# Tuning a nanobody against a bacterial cysteine methyltransferase

The target, a bacterial cysteine methyltransferase: MEESFFERAWDVVRQIPEGRVASYGQVARLMGAPRCARQVGFAMHASPGVAGGVPCHRVVFADGSLAPGFAFGGPGEQRRMLESEGVRFLPDGRVDMDACAWELGLVE

The starting nanobody: QLQLVESGGGLVQAGGSLRLSCTASGSSDDMGWFRQGPGKEREFVAYINVDDGSTYYADSVKGRFTISRDNAKNTLYLQMNSLKSEDTAVYYCAAEPLSLIGALVWGKGTRVTVSS

Predicted structure:
Amino acid sequence: MEESFFERAWDVVRQIPEGRVASYGQVARLMGAPRCARQVGFAMHASPGVAGGVPCHRVVFADGSLAPGFAFGGPGEQRRMLESEGVRFLPDGRVDMDACAWELGLVE
Amino acid sequence: QLQLVESGGGLVQAGGSLRLSCTASGSSDDMGWFRQGPGKEREFVAYINVDDGSTYYADSVKGRFTISRDNAKNTLYLQMNSLKSEDTAVYYCAAEPLSLIGALVWGKGTRVTVSS
């Protein structure tokens, strides 16, 4: 069975550990499509979410910023979910990427 | 500024068909359809890649709905066949703006009611 781009992106996102985050570009690189971060962004909106086993809230911008249009509740809800998992935030509201970035796929 | 306008909604009997349209006022990246049924959260329906035309569908509509795009008219379509009462919803066109990853621009929606 061939998997769609969306399903491949969701498979990578499922691997992000609780307490860690990944950037859209990191997800794209890990799925073998390094230039497709925009498509990963759309796939997060299309995802079944935590209820469907895809922890899309763990996907952030490379600088630790949260998406302004995060599905199901906006950046405030995304922050609450991440904090409940032990993710640390900097005073300016960005995720502490030095502490919390998922190590897999941090090449380049 | 990108604006999206949906049309084509209406009342239809179960088993029937409708075609929804969405006209974009400017350039965008990938596009899709979402819907929100009575008392439910907005859910994904269909996606199309604007460059290679590849598509993805929610399991609930796969085989019954077809997304397509007319680049010359800057218009997105959703062909809905074999409609079920569960398809009753407000249908929203969505597009990824060229300026920002992770954001979608939304239309105002078009209502589809499927009667049994």
């Amino acid at each position: 069975m061939e998997e769609s781009f969306f399903e491949r992106a969701w498979d990578v996102v499922r691997q992000i550990p609780e307490g860690r985050v990944a950037s859209y570009g990191q997800v794209a690189r890990l799925m073998g499509a390094p230039r497709c971060a925009r498509q990963v962004g759309f796939a997060m909106h299309a995802s079944p979410g935590v209820a469907g086993g895809v922890p899309c809230h763990r996907v952030v911008f490379a600088d630790g910023s949260l998406a302004p249009g995060f599905a199901f509740g906006g950046p405030g809800e995304q922050r609450r979910m991440l904090e409940s998992e032990g993710v640390r935030f900097l005073p300016d509201g960005r995720v502490d990427m030095d502490a919390c970035a998922w190590e897999l796929g941090l090449v380049e | 500024q990108l604006q999206l306008v949906e049309s084509g909604g209406g009342l239809v009997q179960a088993g029937g068909s409708l075609r929804l349209s969405c006209t974009a006022s400017g350039s965008s990246d990938d596009m899709g359809w979402f819907r929100q049924g009575p008392g439910k959260e907005r859910e994904f329906v269909a996606y199309i890649n604007v460059d290679d035309g590849s598509t993805y569908y929610a399991d609930s509509v796969k085989g019954r709905f077809t997304i397509s795009r007319d680049n010359a008219k800057n218009t997105l379509y959703l062909q809905m066949n074999s409609l079920k009462s569960e398809d009753t919803a407000v249908y929203y066109c969505a597009a990824e703006p060229l300026s920002l990853i992770g954001a979608l621009v939304w239309g105002k929606g078009t209502r589809v009611t499927v009667s049994s």

The site is mostly helical, with target F6 and F42 offering aromatic surfaces and R38 a positive charge. The nanobody's F34, F44, Y47 and L104 together cover target F6, F42, H45 and A46, while its Y56 lies near the target's N-terminus. Its CDR3 loop, including residues 96 to 102, gathers around target R38.

Numbering runs sequentially along each chain, with no antibody scheme applied. All structures and binding effects here are computed, not measured.

## 1. G32P

If G32P is the only change, does predicted binding stay the same? No, it falls sharply. G32 just grazes target F42, and with proline the model cannot place the nanobody reliably. Proline adds bulk and removes a backbone hydrogen-bond donor, so it may distort the strand.

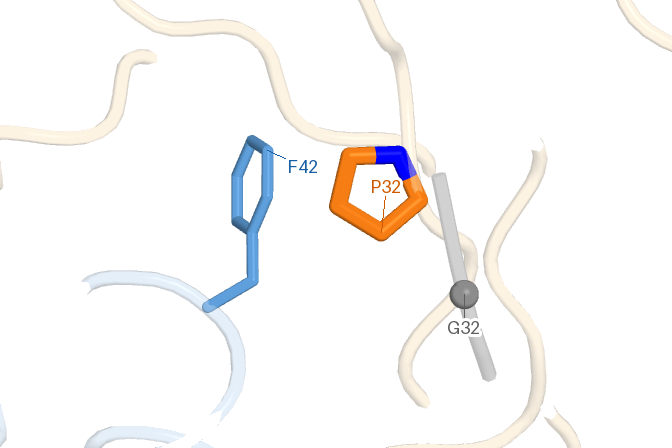
G32P beside target F42, with the old residue in gray, the new one in orange and the target in blue. These views use one predicted model apiece and draw its polar contacts as dashes; the text counts only contacts that most of the models share.

## 2. Y56E/L104I

Does Y56E/L104I undermine what the working design does well? No, it is predicted to keep pace, though it is not adopted. Y56 rests against target S4, F6, E7 and W10 and hydrogen-bonds to E7. Glutamate keeps the F6 packing and instead bonds to target S4 and the F5 backbone. I104, like leucine, meets target F42 and H45. The mutations could each be neutral, or they could cancel.

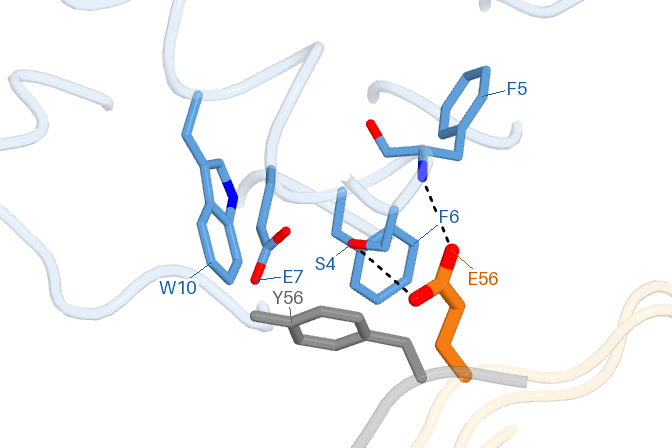
Y56E with target S4, F5, F6, E7 and W10.

## 3. Y47F/S99F

Does Y47F/S99F weaken binding? Yes, in the prediction it does. F47 retains tyrosine's contacts with target F6 and F42, while F99 finds no lasting partner where serine brushed target R38. Nanobody F34 gains target A46, but Y56 loses target W10. Either the missing hydroxyl or an unpartnered ring could be responsible.

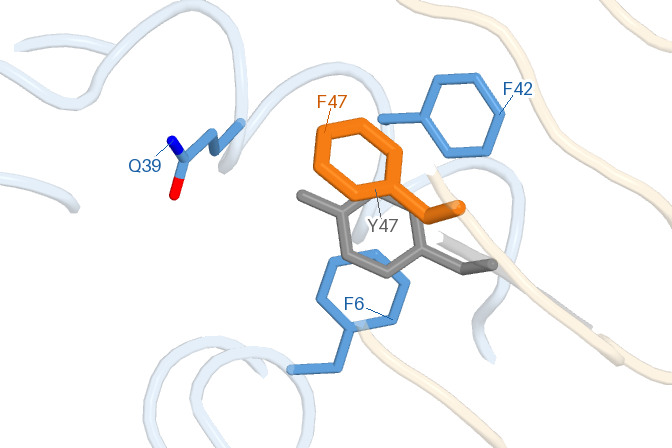
Y47F with target F6, Q39 and F42.

## 4. N49Y

Is N49Y likely to hurt the interaction? Yes, the model says so. N49 only skims target Q39, and the tyrosine variant has no dependable bound structure. The ring may be too large, but no contacts are available to confirm that.

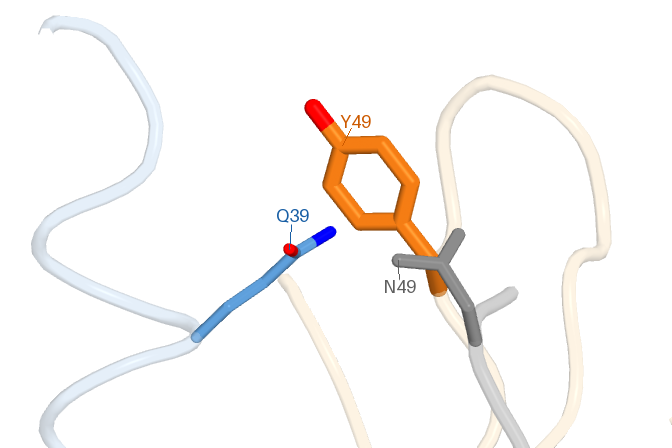
N49Y beside target Q39.

## 5. I101Q/L104S

Is I101Q/L104S expected to raise or lower affinity? It is expected to lower it. I101 sits against target Y24, A37 and R38, and L104 against target F42 and H45. Neither polar replacement holds a contact, the nanobody shifts, and its G102 loses a backbone hydrogen bond to target H45. At least one of these positions seems to need a hydrophobic side chain.

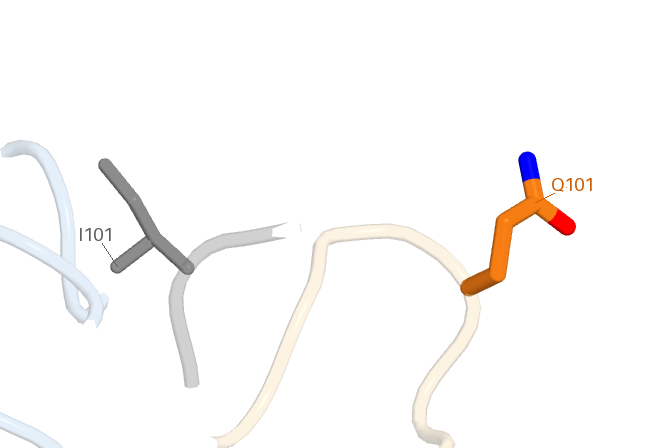
I101Q, with the old nanobody laid onto the new pose.

## 6. D29Y/D30L

With D29Y/D30L as the only difference, does predicted binding stay level? No, it increases, and this variant replaces the start as the working design.

D30 hardly reaches target Q39 and F42, whereas L30 packs against both and against R38. Y29 makes no stable contact where aspartate grazed that arginine. Elsewhere, nanobody E96 gains a salt bridge to target R38, and L100 meets target P68. Leucine's hydrophobic fit is a plausible cause, although the mutations are not tested separately.

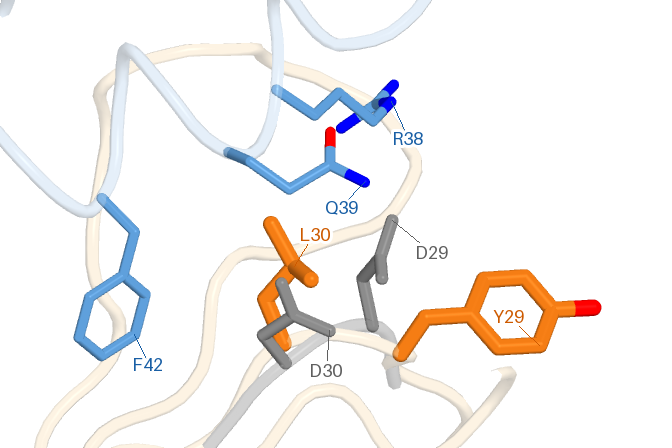
D29Y/D30L with target R38, Q39 and F42.

## 7. G32V/L104Q

Does G32V/L104Q undercut the working design? Yes, predicted binding suffers badly. G32 lies at the edge of target F42 and L104 covers target F42 and H45, but the variant cannot be placed with confidence. Crowding at 32 and lost hydrophobic packing at 104 both fit the earlier results.

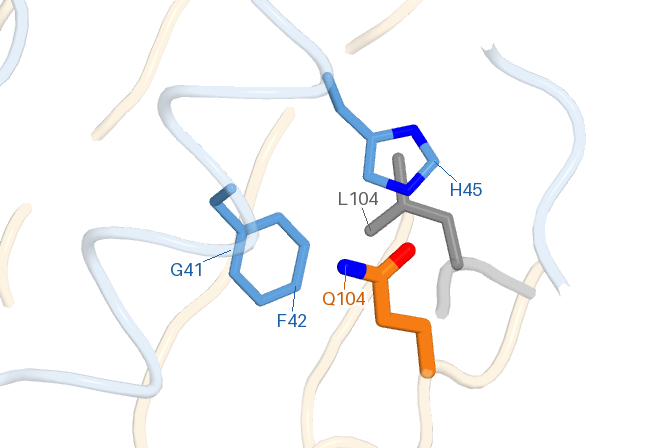
L104Q with target G41, F42 and H45.

## 8. L30N/L100I

Does L30N/L100I loosen binding? Yes, it is computed to. N30 only brushes target R38, Q39 and F42, where leucine packed. I100 gives up leucine's hold on target F61 and P68, keeping a faint touch on F61. Nanobody A103 picks up P68, but the Y56 bond to target E7 and the E96 salt bridge disappear. Poorer packing at either position could explain the loss.

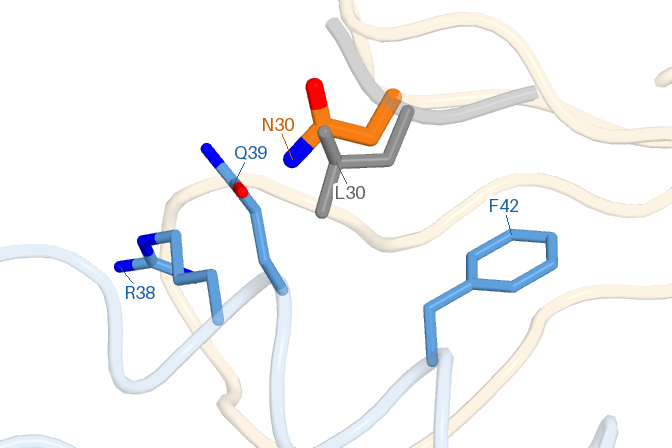
L30N with target R38, Q39 and F42.

## 9. M31L

Is M31L likely to harm the interaction? Yes, the predicted harm is large. M31 has only marginal contact with target F42, yet leucine leaves no convincing complex. The contacts do not explain this, though methionine may support the nanobody's own fold.

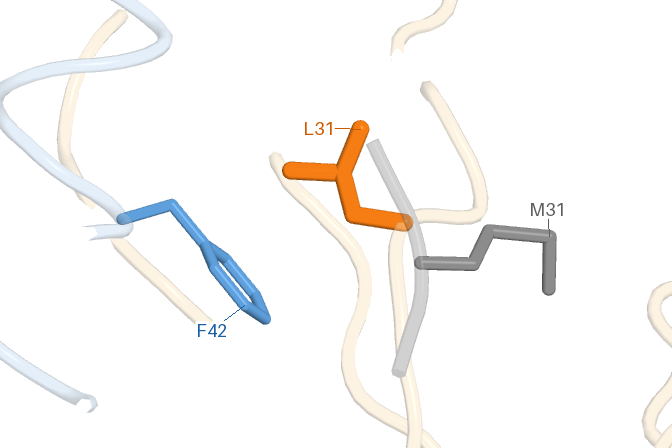
M31L near target F42.

## 10. Y56E

Should Y56E enhance or reduce affinity? It is expected to enhance it, and it joins the working design.

Tyrosine's broad packing and its bond to target E7 give way to hydrogen bonds with target S4 and the backbone of F5 and F6, while packing on F6 remains. These residues lie at the start of a helix, where free backbone NH groups suit a carboxylate. L104I may have masked this benefit in variant 2, although positions 29 and 30 also differed.

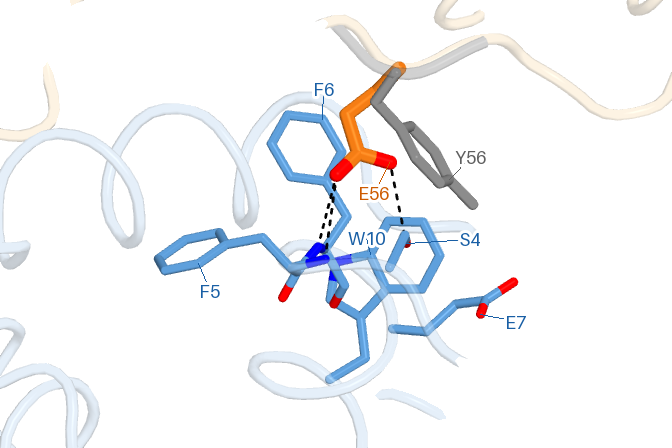
Y56E with target S4, F5, F6, E7 and W10.

## 11. E96D/G102A

If only E96D/G102A changes, is modelled binding the same? No, it rises, and both mutations are carried forward.

The shorter D96 keeps the packing and salt bridge with target R38. A102 retains the backbone bond to target H45 and adds packing against target Y24 and G41. Nanobody S99 takes over backbone bonding to R38 from P97 and L98, and I101 loses contact with target F61. The new methyl group may fill a small gap, but the credit belongs to the pair.

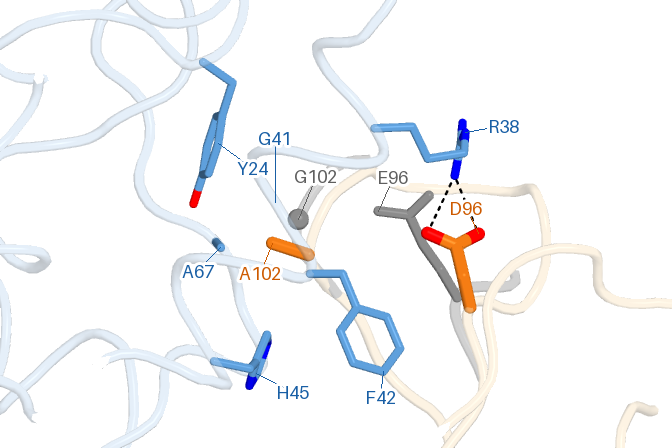
E96D/G102A with target Y24, R38, G41, F42, H45 and A67.

## 12. S99D/L104V

Does S99D/L104V erode the working design's strengths? Yes, severely, according to the prediction. D99 loses serine's backbone bond to target R38, while V104 still reaches target F42 and H45. Nanobody L100 leaves target F61 and P68, and E56 loses its bond to the target F6 backbone. Such scattered losses suggest a subtly altered fit, which either mutation could cause.

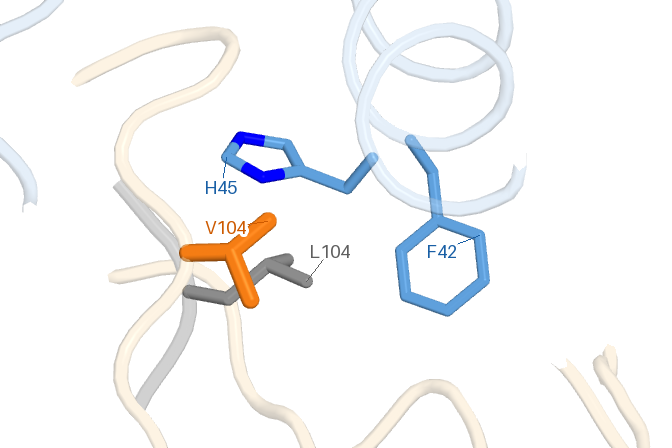
L104V with target F42 and H45.

## 13. S99Y

Does S99Y weaken binding? No, predicted binding looks unaffected, and the working design keeps serine. Y99 merely grazes target R38, but nanobody L98 resumes the backbone bond to it and I101 regains target F61. The loop appears able to compensate, so losing the S99 bond probably does not explain variant 12 by itself.

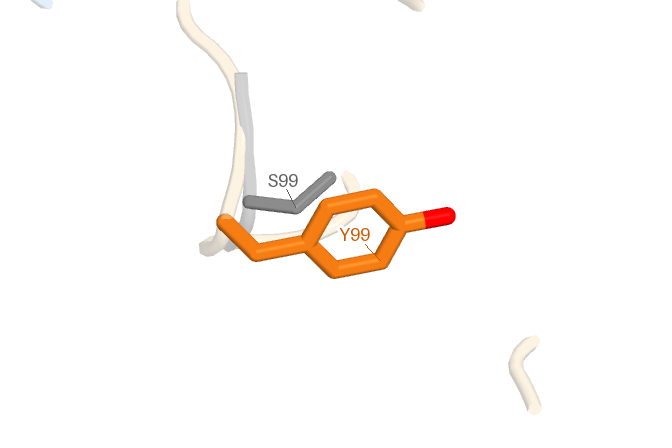
A close-up of S99Y.

## 14. Y47I/E56D

Is Y47I/E56D likely to damage the interaction? Yes, the computed drop is steep, with no reliable complex to inspect. Isoleucine removes the ring that lay against target F6 and F42, and aspartate may be too short for glutamate's bonds to target S4, F5 and F6. Either could matter.

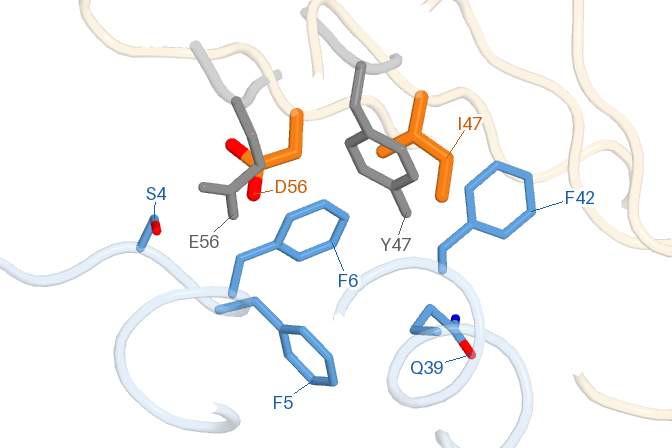
Y47I/E56D with target S4, F5, F6, Q39 and F42.

## 15. L30E/E56Y

Is L30E/E56Y expected to improve or reduce affinity? It is expected to reduce it greatly. E30 keeps leucine's contacts and even adds a hydrogen bond to target Q39. Y56 packs against target S4, F6, E7 and W10 but lacks glutamate's hydrogen bonds. Nanobody S99 also loses its bond to target R38, and L100 loses target P68. Undoing Y56E probably contributes, as may placing a charge against target F42.

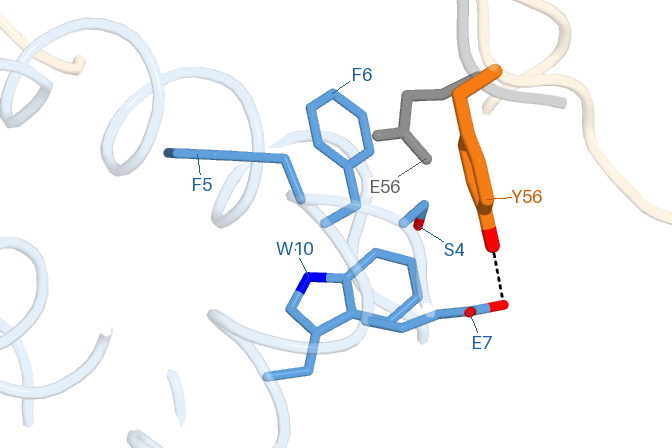
E56Y with target S4, F5, F6, E7 and W10.

## 16. L30V/L100N

With only L30V/L100N changed, does predicted binding hold? No, it decreases sharply. V30 keeps target Q39 and F42 but loses R38, and N100 only skims target R38, F61 and P68, where leucine packed on the last two. Nanobody F44 gains target F42, I101 gains target F61, L98 replaces S99 in bonding to R38, and A102 loses target G41. As in variant 8, at least one of the two leucines seems hard to replace.

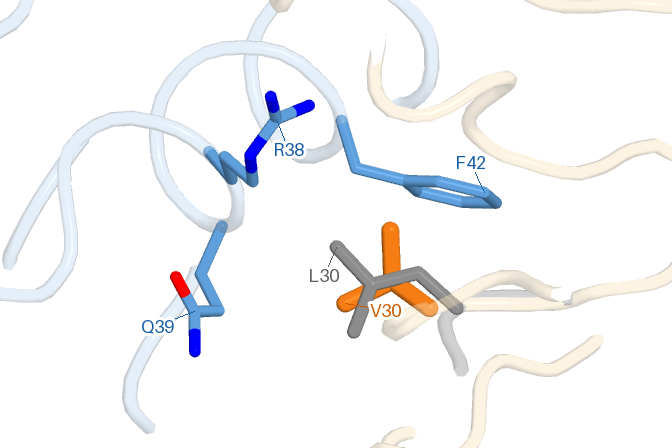
L30V with target R38, Q39 and F42.

## What this target wants

The best design is variant 11, which carries D29Y/D30L/Y56E/E96D/G102A and is predicted to bind far better than the start, with a confidently modelled interface.

Its sequence: QLQLVESGGGLVQAGGSLRLSCTASGSSYLMGWFRQGPGKEREFVAYINVDDGSTEYADSVKGRFTISRDNAKNTLYLQMNSLKSEDTAVYYCAADPLSLIAALVWGKGTRVTVSS

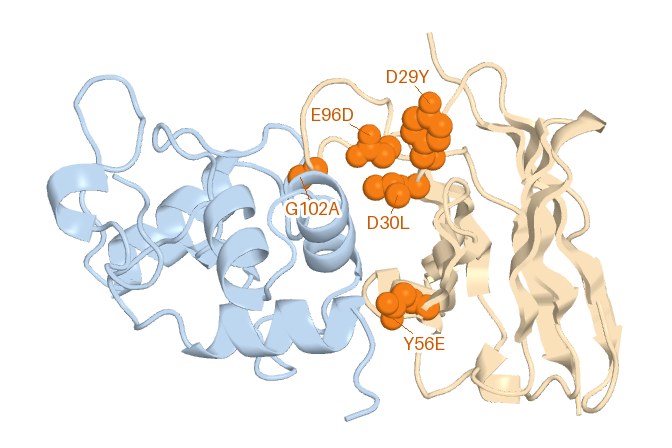
The final complex, with the target in pale blue, the nanobody in pale orange and the side chains that differ from the start as orange spheres.

The predictions favor a hydrophobic face on the nanobody. Aromatic F34, F44 and Y47, with leucines at 30 and 104, cover the surface around target F6, F42 and H45. Nanobody L100 meets target F61 and P68, while I101 and a small A102 sit against target Y24.

They also favor two well-placed acids: glutamate at 56 to bond with the helix start at target F5 and F6, and a carboxylate at 96 to pair with target R38. Of the retained mutations, only Y56E shows its predicted benefit in isolation.

The predictions argue against proline at 32, leucine at 31 and tyrosine at 49, even though the original residues hardly touch the target. They also disfavor polar or smaller replacements for the nanobody's L30, L100, I101 and L104, although that evidence comes entirely from paired mutations.